User: The target is a helix-turn-helix DNA-binding domain protein from an unclassified member of the Caudoviricetes, the tailed phages.
Target sequence: MANLNGENYVRMTPKLTHEQLEAIKSLREWKYTNLFYHMKHHGDWSQELKSLNSLSQDDILYVLVTGEYELEVDDYEAYLMGRVAHYKHVWNSFNDGGAKECMVAMDRALKRYRKFKTEEES
Starting minibinder, the first current lead: SLDEEMEFIEEIEDILESADDDSLSEKNREAVKEFLEAVIEFRRAINSPEGGSSEEIERLRERVVSAAIKLLKLLIKAGAQ

Backbone model:
């Protein structure tokens, strides 16, 4: 069975929530001995890294090696991300303090929505 | 991205330079050899005007990624200490 698939290695790019992405980014700051120890115990991630428990070890390693992932966002999350980006652009392009305030408000809404989704799933 | 990928590949190479060759199992040594050979071929391809088509470069990249993941899993299993 394994030899029948020897030439077809299109690996599926891992789909990550925002929390999982941030967790993997933090792993890049770790010393490798600490990283390997915790990867050996994959399944026991705690606290800010708890979201990694729903990824396979292979998926985590793929993202660490390649930096490649698909950010998994629903329509509302994508809308909020678009509004943050819009107000950030207006603020940076026109030095518009009102746009900065809108950007901060939208970013806060985005973070609260992401936290709500994470707590609902746990 | 290619830049993030190359940075991580270089970090694996650094880990391997510090490793005691006598402490590695035969399977680990074979995985190290496969990884380093893949990286050499990939670097040659991306740094040479004669390095090949974009299809060949992607194949070599996939070989590096596959070899890196295989090696990391073995290092993780060995306890990394």
């Amino acid at each position: 069975m394994a030899n029948l698939n020897g030439e077809n290695y299109v690996r599926m790019t891992p789909k990550l929530t925002h929390e999982q992405l941030e967790a993997i980014k933090s792993l890049r700051e770790w010393k490798y001995t600490n990283l390997f120890y915790h990867m050996k115990h994959h399944g026991d991630w705690s606290q800010e890294l708890k979201s990694l428990n729903s990824l396979s070890q292979d998926d985590i390693l793929y993202v660490l090696v390649t930096g490649e992932y698909e950010l998994e966002v629903d329509d509302y999350e994508a809308y909020l991300m678009g509004r943050v980006a819009h107000y950030k652009h207006v603020w940076n392009s026109f030095n518009d303090g009102g746009a900065k305030e809108c950007m901060v408000a939208m970013d806060r809404a985005l973070k609260r929505y992401r936290k709500f989704k994470t707590e609902e799933e746990s | 991205s290619l830049d993030e990928e190359m940075e991580f590949i270089e970090e694996i190479e650094d880990i391997l330079e510090s490793a005691d060759d006598d402490s590695l199992s035969e399977k680990n040594r074979e995985a190290v050899k496969e990884f380093l050979e893949a990286v050499i071929e990939f670097r040659r391809a991306i740094n040479s005007p004669e390095g090949g088509s974009s299809e060949e470069i992607e194949r070599l990249r996939e070989r590096v990624v596959s070899a890196a993941i295989k090696l990391l899993k073995l290092l993780i299993k060995a306890g990394a200490q």
Nothing here was measured in a laboratory; the structures and the effects on binding are all computed.
Take I76V first. Ile76, on the binder's third helix, lies against the target's Phe36, Met39, Lys40 and Leu61. Explain how this replacement is predicted to change binding.

Reply: It is predicted to erode binding severely, so the current lead stays. The model finds no placement for this mutant that it trusts, leaving no new contacts to read. Valine is just as greasy and only slightly smaller, so size may matter here, but that alone hardly explains so large a drop.

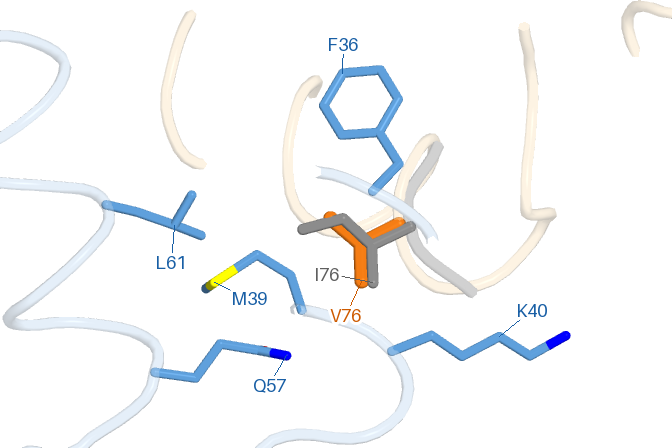
I76V, with the old side chain in gray, the new one in orange and the target's Phe36, Met39, Lys40, Gln57 and Leu61 in blue. In every panel, a dashed line is a polar contact in that particular model; some don't hold up in repeat predictions, and the text doesn't count them.

User: Next, F8M, E11I and R61Y together. On helix 1, Phe8 touches the target's Tyr32, Leu64 and Val65, while Glu11 hydrogen-bonds to Tyr32 and rests on it. On helix 3, Arg61 forms a salt bridge with the target's Glu68. Does this mutant outperform the current lead in predicted binding?

Reply: No, it is predicted to underperform, and the lead is unchanged. Met8 reaches only Val65, Ile11 has no lasting contact, and Tyr61 just grazes Thr66 and Glu68. The whole pose shifts, and Ser1 and Glu5 lose their contacts with Thr66. Losing the positive charge opposite Glu68 may hurt, but the three replacements can't be separated.

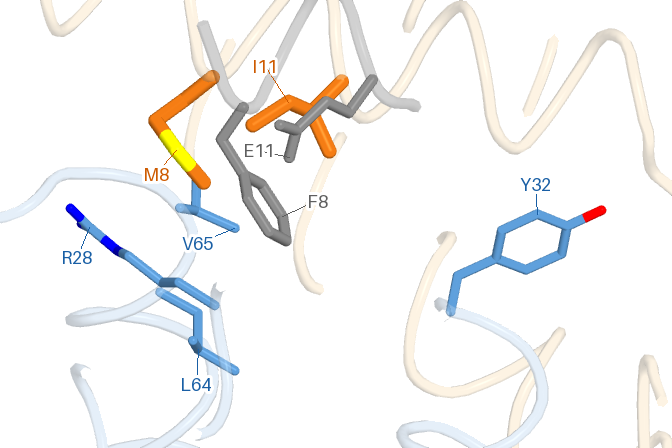
F8M and E11I, with the target's Arg28, Tyr32, Leu64 and Val65.

User: Now A80G. Ala80 is in the loop at the binder's C-terminal end and makes only slight contact with the target's Thr33 and Phe36. Does the model expect this to raise, lower or preserve binding?

Reply: It is expected to preserve binding, so the current lead stays. Gly80 makes no steady contact, and Phe8 drifts off Tyr32. Ala80 had little contact to lose, which probably explains the small effect.

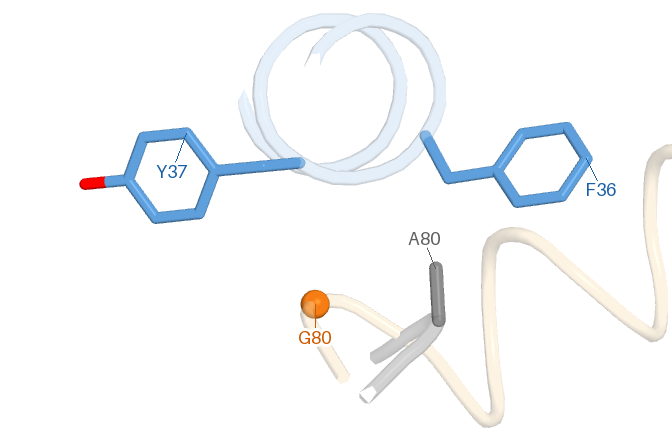
A80G, with the target's Phe36 and Tyr37.

User: Consider E11R. In the current lead, Glu11 still hydrogen-bonds to the target's Tyr32 and lies against it. How is binding predicted to change?

Reply: It is predicted to improve, and E11R is carried into a new current lead. The Arg11 side chain hydrogen-bonds to the backbone of the target's Arg28 and Trp30, and Glu4 adds a hydrogen bond from its own backbone to Arg28. The contacts of Glu11 and Phe8 with Tyr32 are lost. A likely reason is that a long, polar side chain can satisfy backbone groups that glutamate was not engaging.

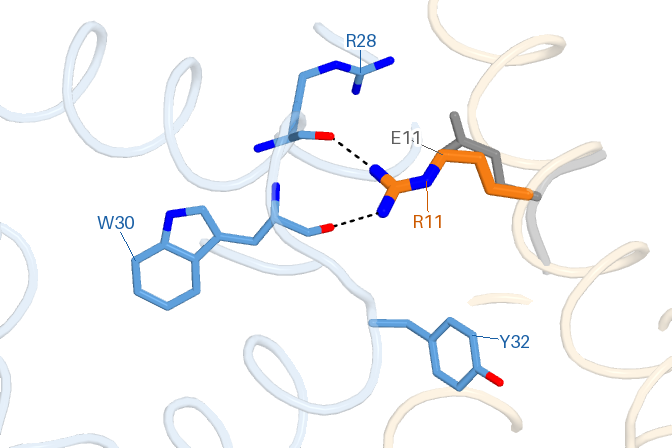
E11R, with the target's Arg28, Trp30 and Tyr32.

User: Then F8A, on that new lead. Phe8 now covers the target's Leu64 and Val65. Does the mutant outperform the current lead in the predictions?

Reply: No, the two are predicted to perform alike, and the lead is kept. Ala8 touches only Val65. Nearby, Glu4 swaps its backbone hydrogen bond for a salt bridge with Arg28, and Arg11 settles against Tyr32. Those gains may offset the lost aromatic surface.

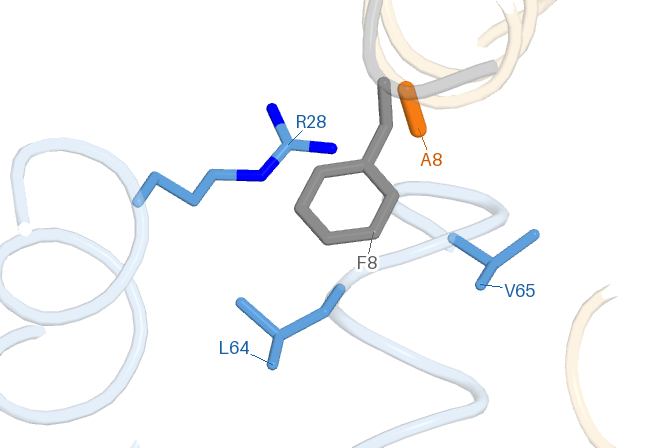
F8A, with the target's Arg28, Leu64 and Val65.

User: Try E4V, F8S and G79A together. Glu4 hydrogen-bonds to the target's Arg28 through its backbone, Phe8 covers Leu64 and Val65, and Gly79, in the C-terminal loop, has no steady contact. Is binding predicted to rise, fall or hold?

Reply: It is predicted to rise, and all three replacements join the current lead. Val4 lies against Thr66 and Gly67. The Ser8 side chain hydrogen-bonds to the backbone of Leu64 and Val65 and still touches Val65. Ala79 meets Phe36, and its backbone hydrogen-bonds to Lys40. Arg11 also gains Tyr32, while the binder's Ala68 leaves the target's Val65. Small greasy and polar groups seem to suit these spots, but the gain can't be assigned to any one of them.

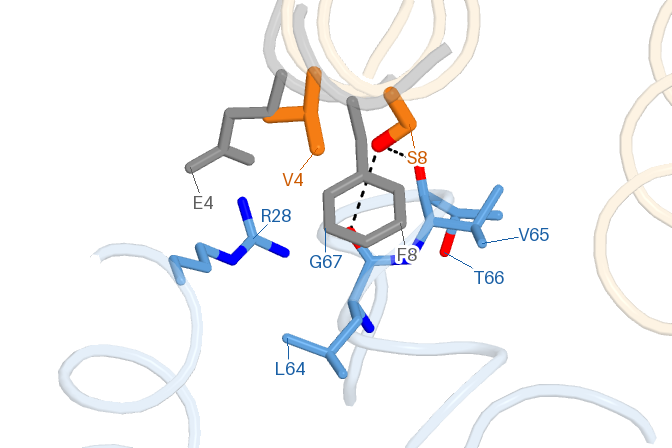
E4V and F8S, with the target's Arg28, Leu64, Val65, Thr66 and Gly67.

User: Back to position 76 with I76Y. Ile76 still lies against the target's Phe36, Met39, Lys40 and Leu61. What does the model say about binding?

Reply: It predicts a severe loss, so the current lead stays. Tyr76 keeps Phe36, Met39 and Lys40 and gains both contact and a hydrogen bond with Gln57, but it gives up Leu61. The added contacts evidently don't compensate. Since valine fared badly too, the site may be tuned to a side chain of isoleucine's size.

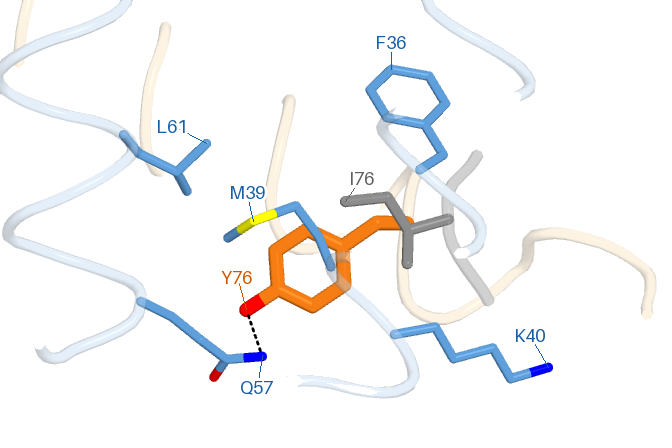
I76Y, with the target's Phe36, Met39, Lys40, Gln57 and Leu61.

User: What about E5I? Glu5, on helix 1, touches the target's Thr66 but sits near Glu68, which carries the same charge. Does the mutant outperform the current lead in predicted binding?

Reply: No, they are predicted to perform alike, and the lead is unchanged. Ile5 still rests on Thr66. Removing the like charge brings no predicted gain, so that repulsion is probably weak.

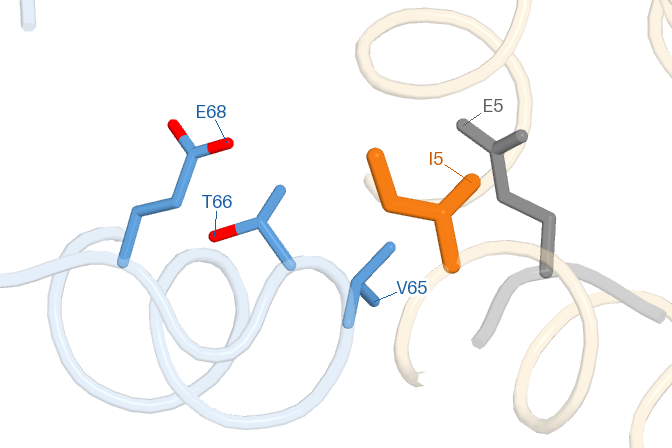
E5I, with the target's Val65, Thr66 and Glu68.

User: Now R11Y. The Arg11 side chain hydrogen-bonds to the backbone of the target's Arg28 and Trp30 and lies along Tyr32. Is this expected to raise, lower or preserve binding?

Reply: It is expected to lower it, and the current lead stays. Tyr11 touches only Arg28. Ser18 gains contact and a backbone hydrogen bond with Tyr32, and Ala68 regains Val65, but Ser1 and Glu5 lose Thr66 and Ser8 loses its bond to Leu64. Tyrosine probably can't replace arginine's hydrogen bonds to the target's backbone.

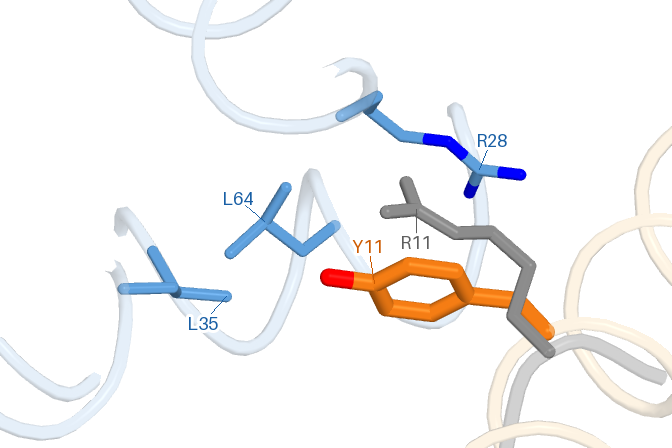
R11Y, with the old binder laid onto the new pose and the target's Arg28, Leu35 and Leu64.

User: Take S1T, E5K and S8L together. Ser1, in the N-terminal loop, shares a backbone-to-backbone hydrogen bond with the target's Thr66. Glu5 touches Thr66 near Glu68, and the Ser8 side chain bonds to the backbone of Leu64 and Val65 while touching Val65. How is binding predicted to change?

Reply: It is predicted to weaken, so the lead is kept. Thr1 and Lys5 have no steady contact, and Leu8 keeps only Val65. Val4 loses Gly67 and Arg11 its bond to Trp30, though Ala68 regains Val65. Leucine can't make serine's hydrogen bonds, which may contribute, but the replacements aren't separated here.

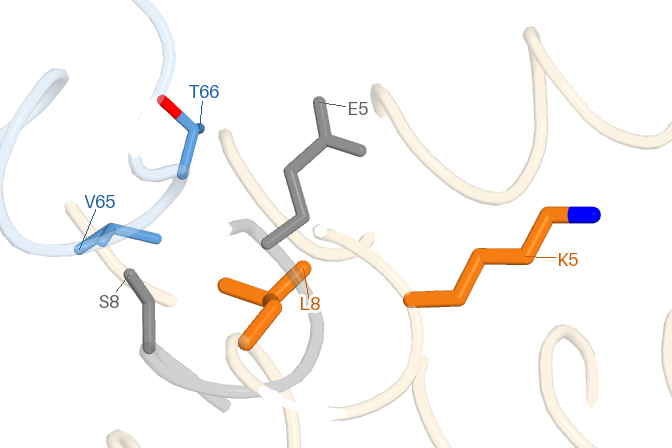
S8L and E5K, with the old binder laid onto the new pose and the target's Val65 and Thr66.

User: And E5L, R61I and L72Q together? Glu5 touches the target's Thr66 near Glu68, Arg61 pairs with Glu68, and Leu72, on helix 3, lies against Phe36 and Leu61. Does the mutant outperform the current lead in the model?

Reply: No, it is predicted to underperform by a wide margin, and the lead stays. The model offers no trustworthy pose, so no new contacts can be described. Losing the charge that pairs with Glu68 and putting polar glutamine against greasy neighbors are both plausible causes, but they can't be told apart.

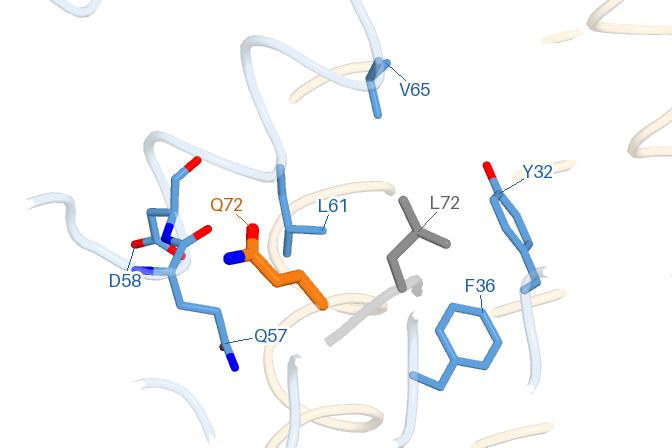
L72Q, with the variant laid onto the earlier design's pose and the target's Tyr32, Phe36, Gln57, Asp58, Leu61 and Val65.

User: Consider L72M alone. Leu72 touches the target's Phe36 and Leu61. Is predicted binding raised, lowered or preserved?

Reply: It is predicted to be preserved, and the current lead stays. Met72 keeps both contacts and adds Tyr32 and Val65. One greasy side chain replaces another, which probably explains the similar result.

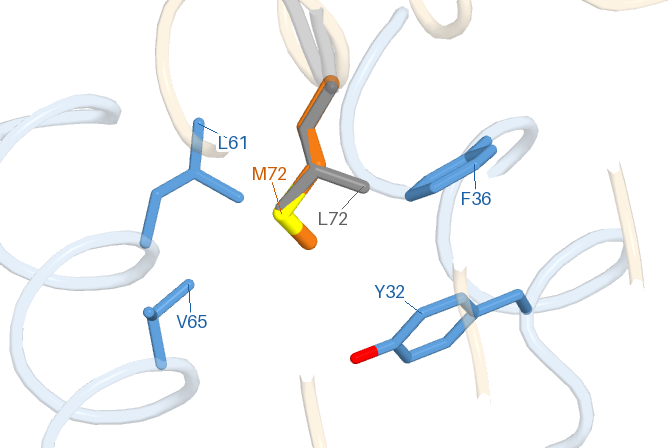
L72M, with the target's Tyr32, Phe36, Leu61 and Val65.

User: Combine E5I, S8A and L72M. Glu5 touches the target's Thr66 near Glu68, Ser8 bonds to the backbone of Leu64 and Val65 and touches Val65, and Leu72 covers Phe36 and Leu61. What is the predicted effect on binding?

Reply: Binding is predicted to stay about as it is, so the lead is unchanged. Ile5 now shares a backbone-to-backbone hydrogen bond with Val65, Ala8 keeps only its contact with Val65, and Met72 spans Tyr32, Phe36, Leu61 and Val65. Ile12 also reaches Tyr32. These gains may offset the loss of serine's hydrogen bonds.

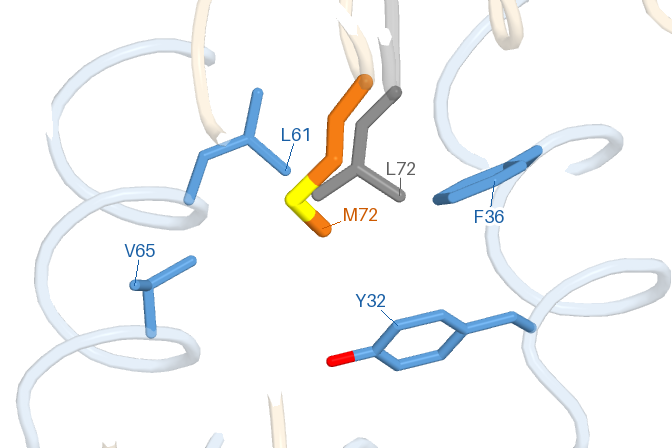
L72M in the triple mutant, with the target's Tyr32, Phe36, Leu61 and Val65.

User: Now K73R. Lys73, on helix 3, forms a salt bridge with the target's Asp58 and lies against Leu61. Does the mutant outperform the current lead in predicted binding?

Reply: No, they are predicted to perform alike, and the lead stays. Arg73 keeps the salt bridge but leaves Leu61, and the binder's Val65 loses the target's Val65. Keeping the positive charge opposite Asp58 is probably what matters.

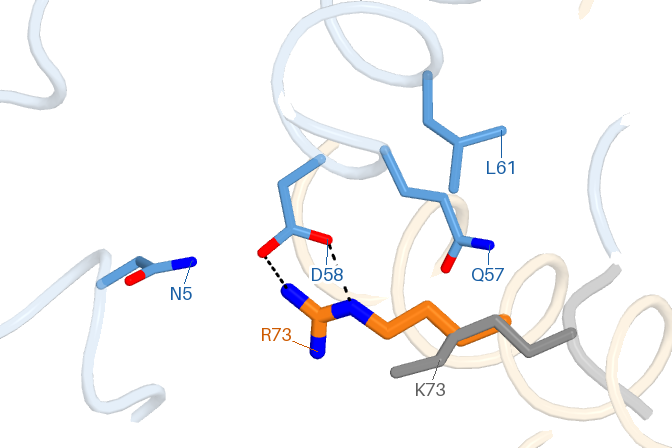
K73R, with the target's Asn5, Gln57, Asp58 and Leu61.

User: Test S8L by itself. The Ser8 side chain bonds to the backbone of the target's Leu64 and Val65 and touches Val65. Will binding rise, fall or hold, according to the model?

Reply: It is predicted to fall, so the current lead is kept. Leu8 touches Val65 but makes no hydrogen bonds. Ser1 loses its bond to Thr66, and Val4 loses both Thr66 and Gly67. Alanine, which also lacks those bonds, held level in company, so leucine's bulk may be the larger problem.

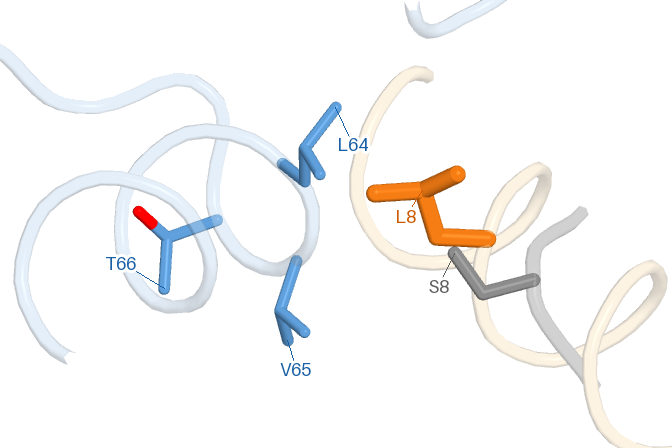
S8L, with the target's Leu64, Val65 and Thr66.

User: What of K77E? Lys77, near the end of helix 3, hydrogen-bonds to the target's Lys40 through its own backbone. How should binding change?

Reply: The prediction is no real change, and the lead stays. Glu77 makes the same backbone hydrogen bond. That contact doesn't depend on the side chain, which probably explains why reversing the charge matters so little.

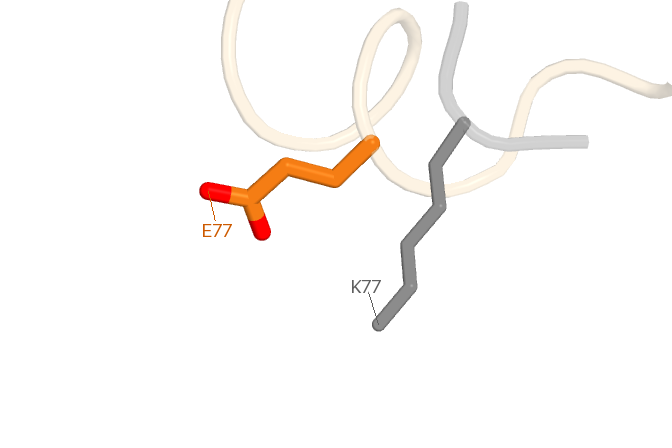
K77E, with no target residue close enough to be drawn.

User: Then A80E. Ala80 only brushes the target's Tyr37. Does this mutant outperform the current lead in the predictions?

Reply: No, it is predicted to perform about the same, and the lead is unchanged. Glu80 also just brushes Tyr37, while the binder's Val65 loses the target's Val65. The side chain probably sits too far out to matter much.

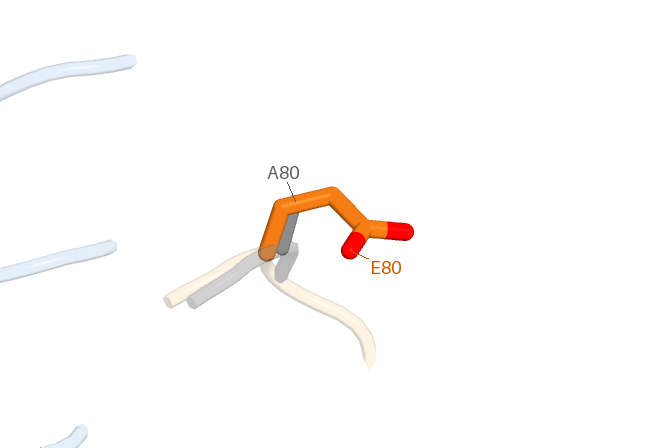
A80E, with the old binder laid onto the new pose and no target residue close enough to be drawn.

User: Try E5I, D21G and K77R together. Glu5 touches the target's Thr66 near Glu68, Asp21 sits in a loop without steady contact, and Lys77 bonds to Lys40 through its backbone. Is binding predicted to rise, fall or hold?

Reply: It is predicted to hold, and the current lead stays. Ile5 remains on Thr66, Gly21 still has no steady contact, and Arg77 keeps the backbone bond to Lys40. With the contacts essentially unchanged, a level result is unsurprising.

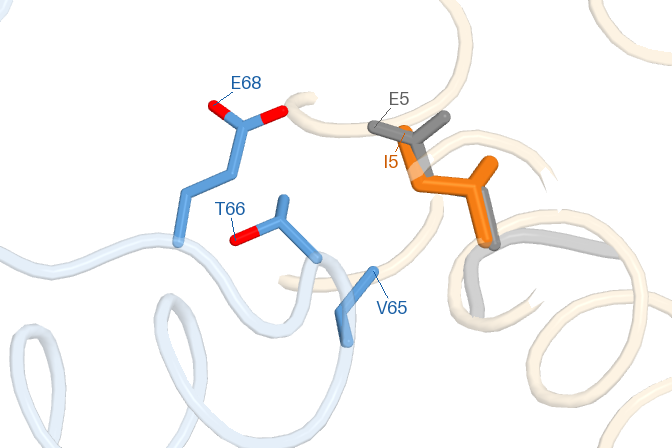
E5I in the triple mutant, with the target's Val65, Thr66 and Glu68.

User: Which design comes out best overall?

Reply: The one carrying E4V, F8S, E11R and G79A, which is predicted to bind far better than the starting design.
Best design: SLDVEMESIERIEDILESADDDSLSEKNREAVKEFLEAVIEFRRAINSPEGGSSEEIERLRERVVSAAIKLLKLLIKAAAQ

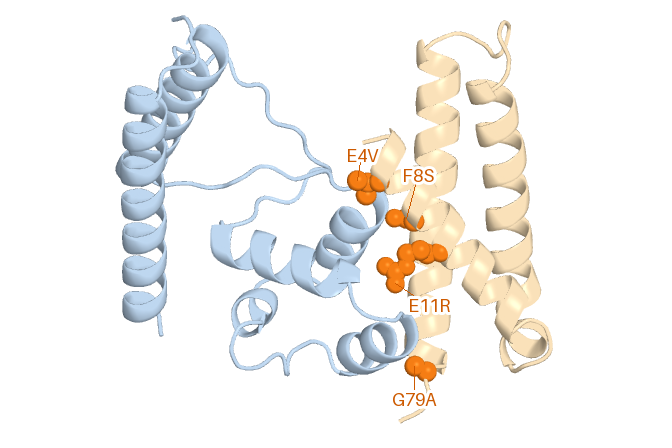
The whole complex, with the target in pale blue, the binder in pale orange and the side chains that differ from the start as orange spheres.

User: So what does this target want from a binder?

Reply: The predictions favor a greasy helix 3 against Phe36 and Leu61. Keep isoleucine at 76, where both smaller valine and larger tyrosine fare far worse. Position 72 accepts leucine or methionine; glutamine is suspect, though it was tried only in company. Keep a positive charge at 73 for Asp58, and preferably arginine at 61 for Glu68, though its replacements were never tested alone.

On helix 1, arginine at 11 is favored over glutamate and tyrosine because it can bond to the backbone of Arg28 and Trp30. At 8, choose small serine, with alanine a plausible substitute, and avoid leucine. Valine at 4 and alanine at 79 came in with a winning set, so their own shares are unknown.

Position 5 tolerates glutamate or isoleucine, and 77 and 80 tolerate even a change of charge, so they offer freedom but little predicted gain. Above all, avoid judging a replacement by its new contacts alone: tyrosine at 76 gained a hydrogen bond and still fell far behind.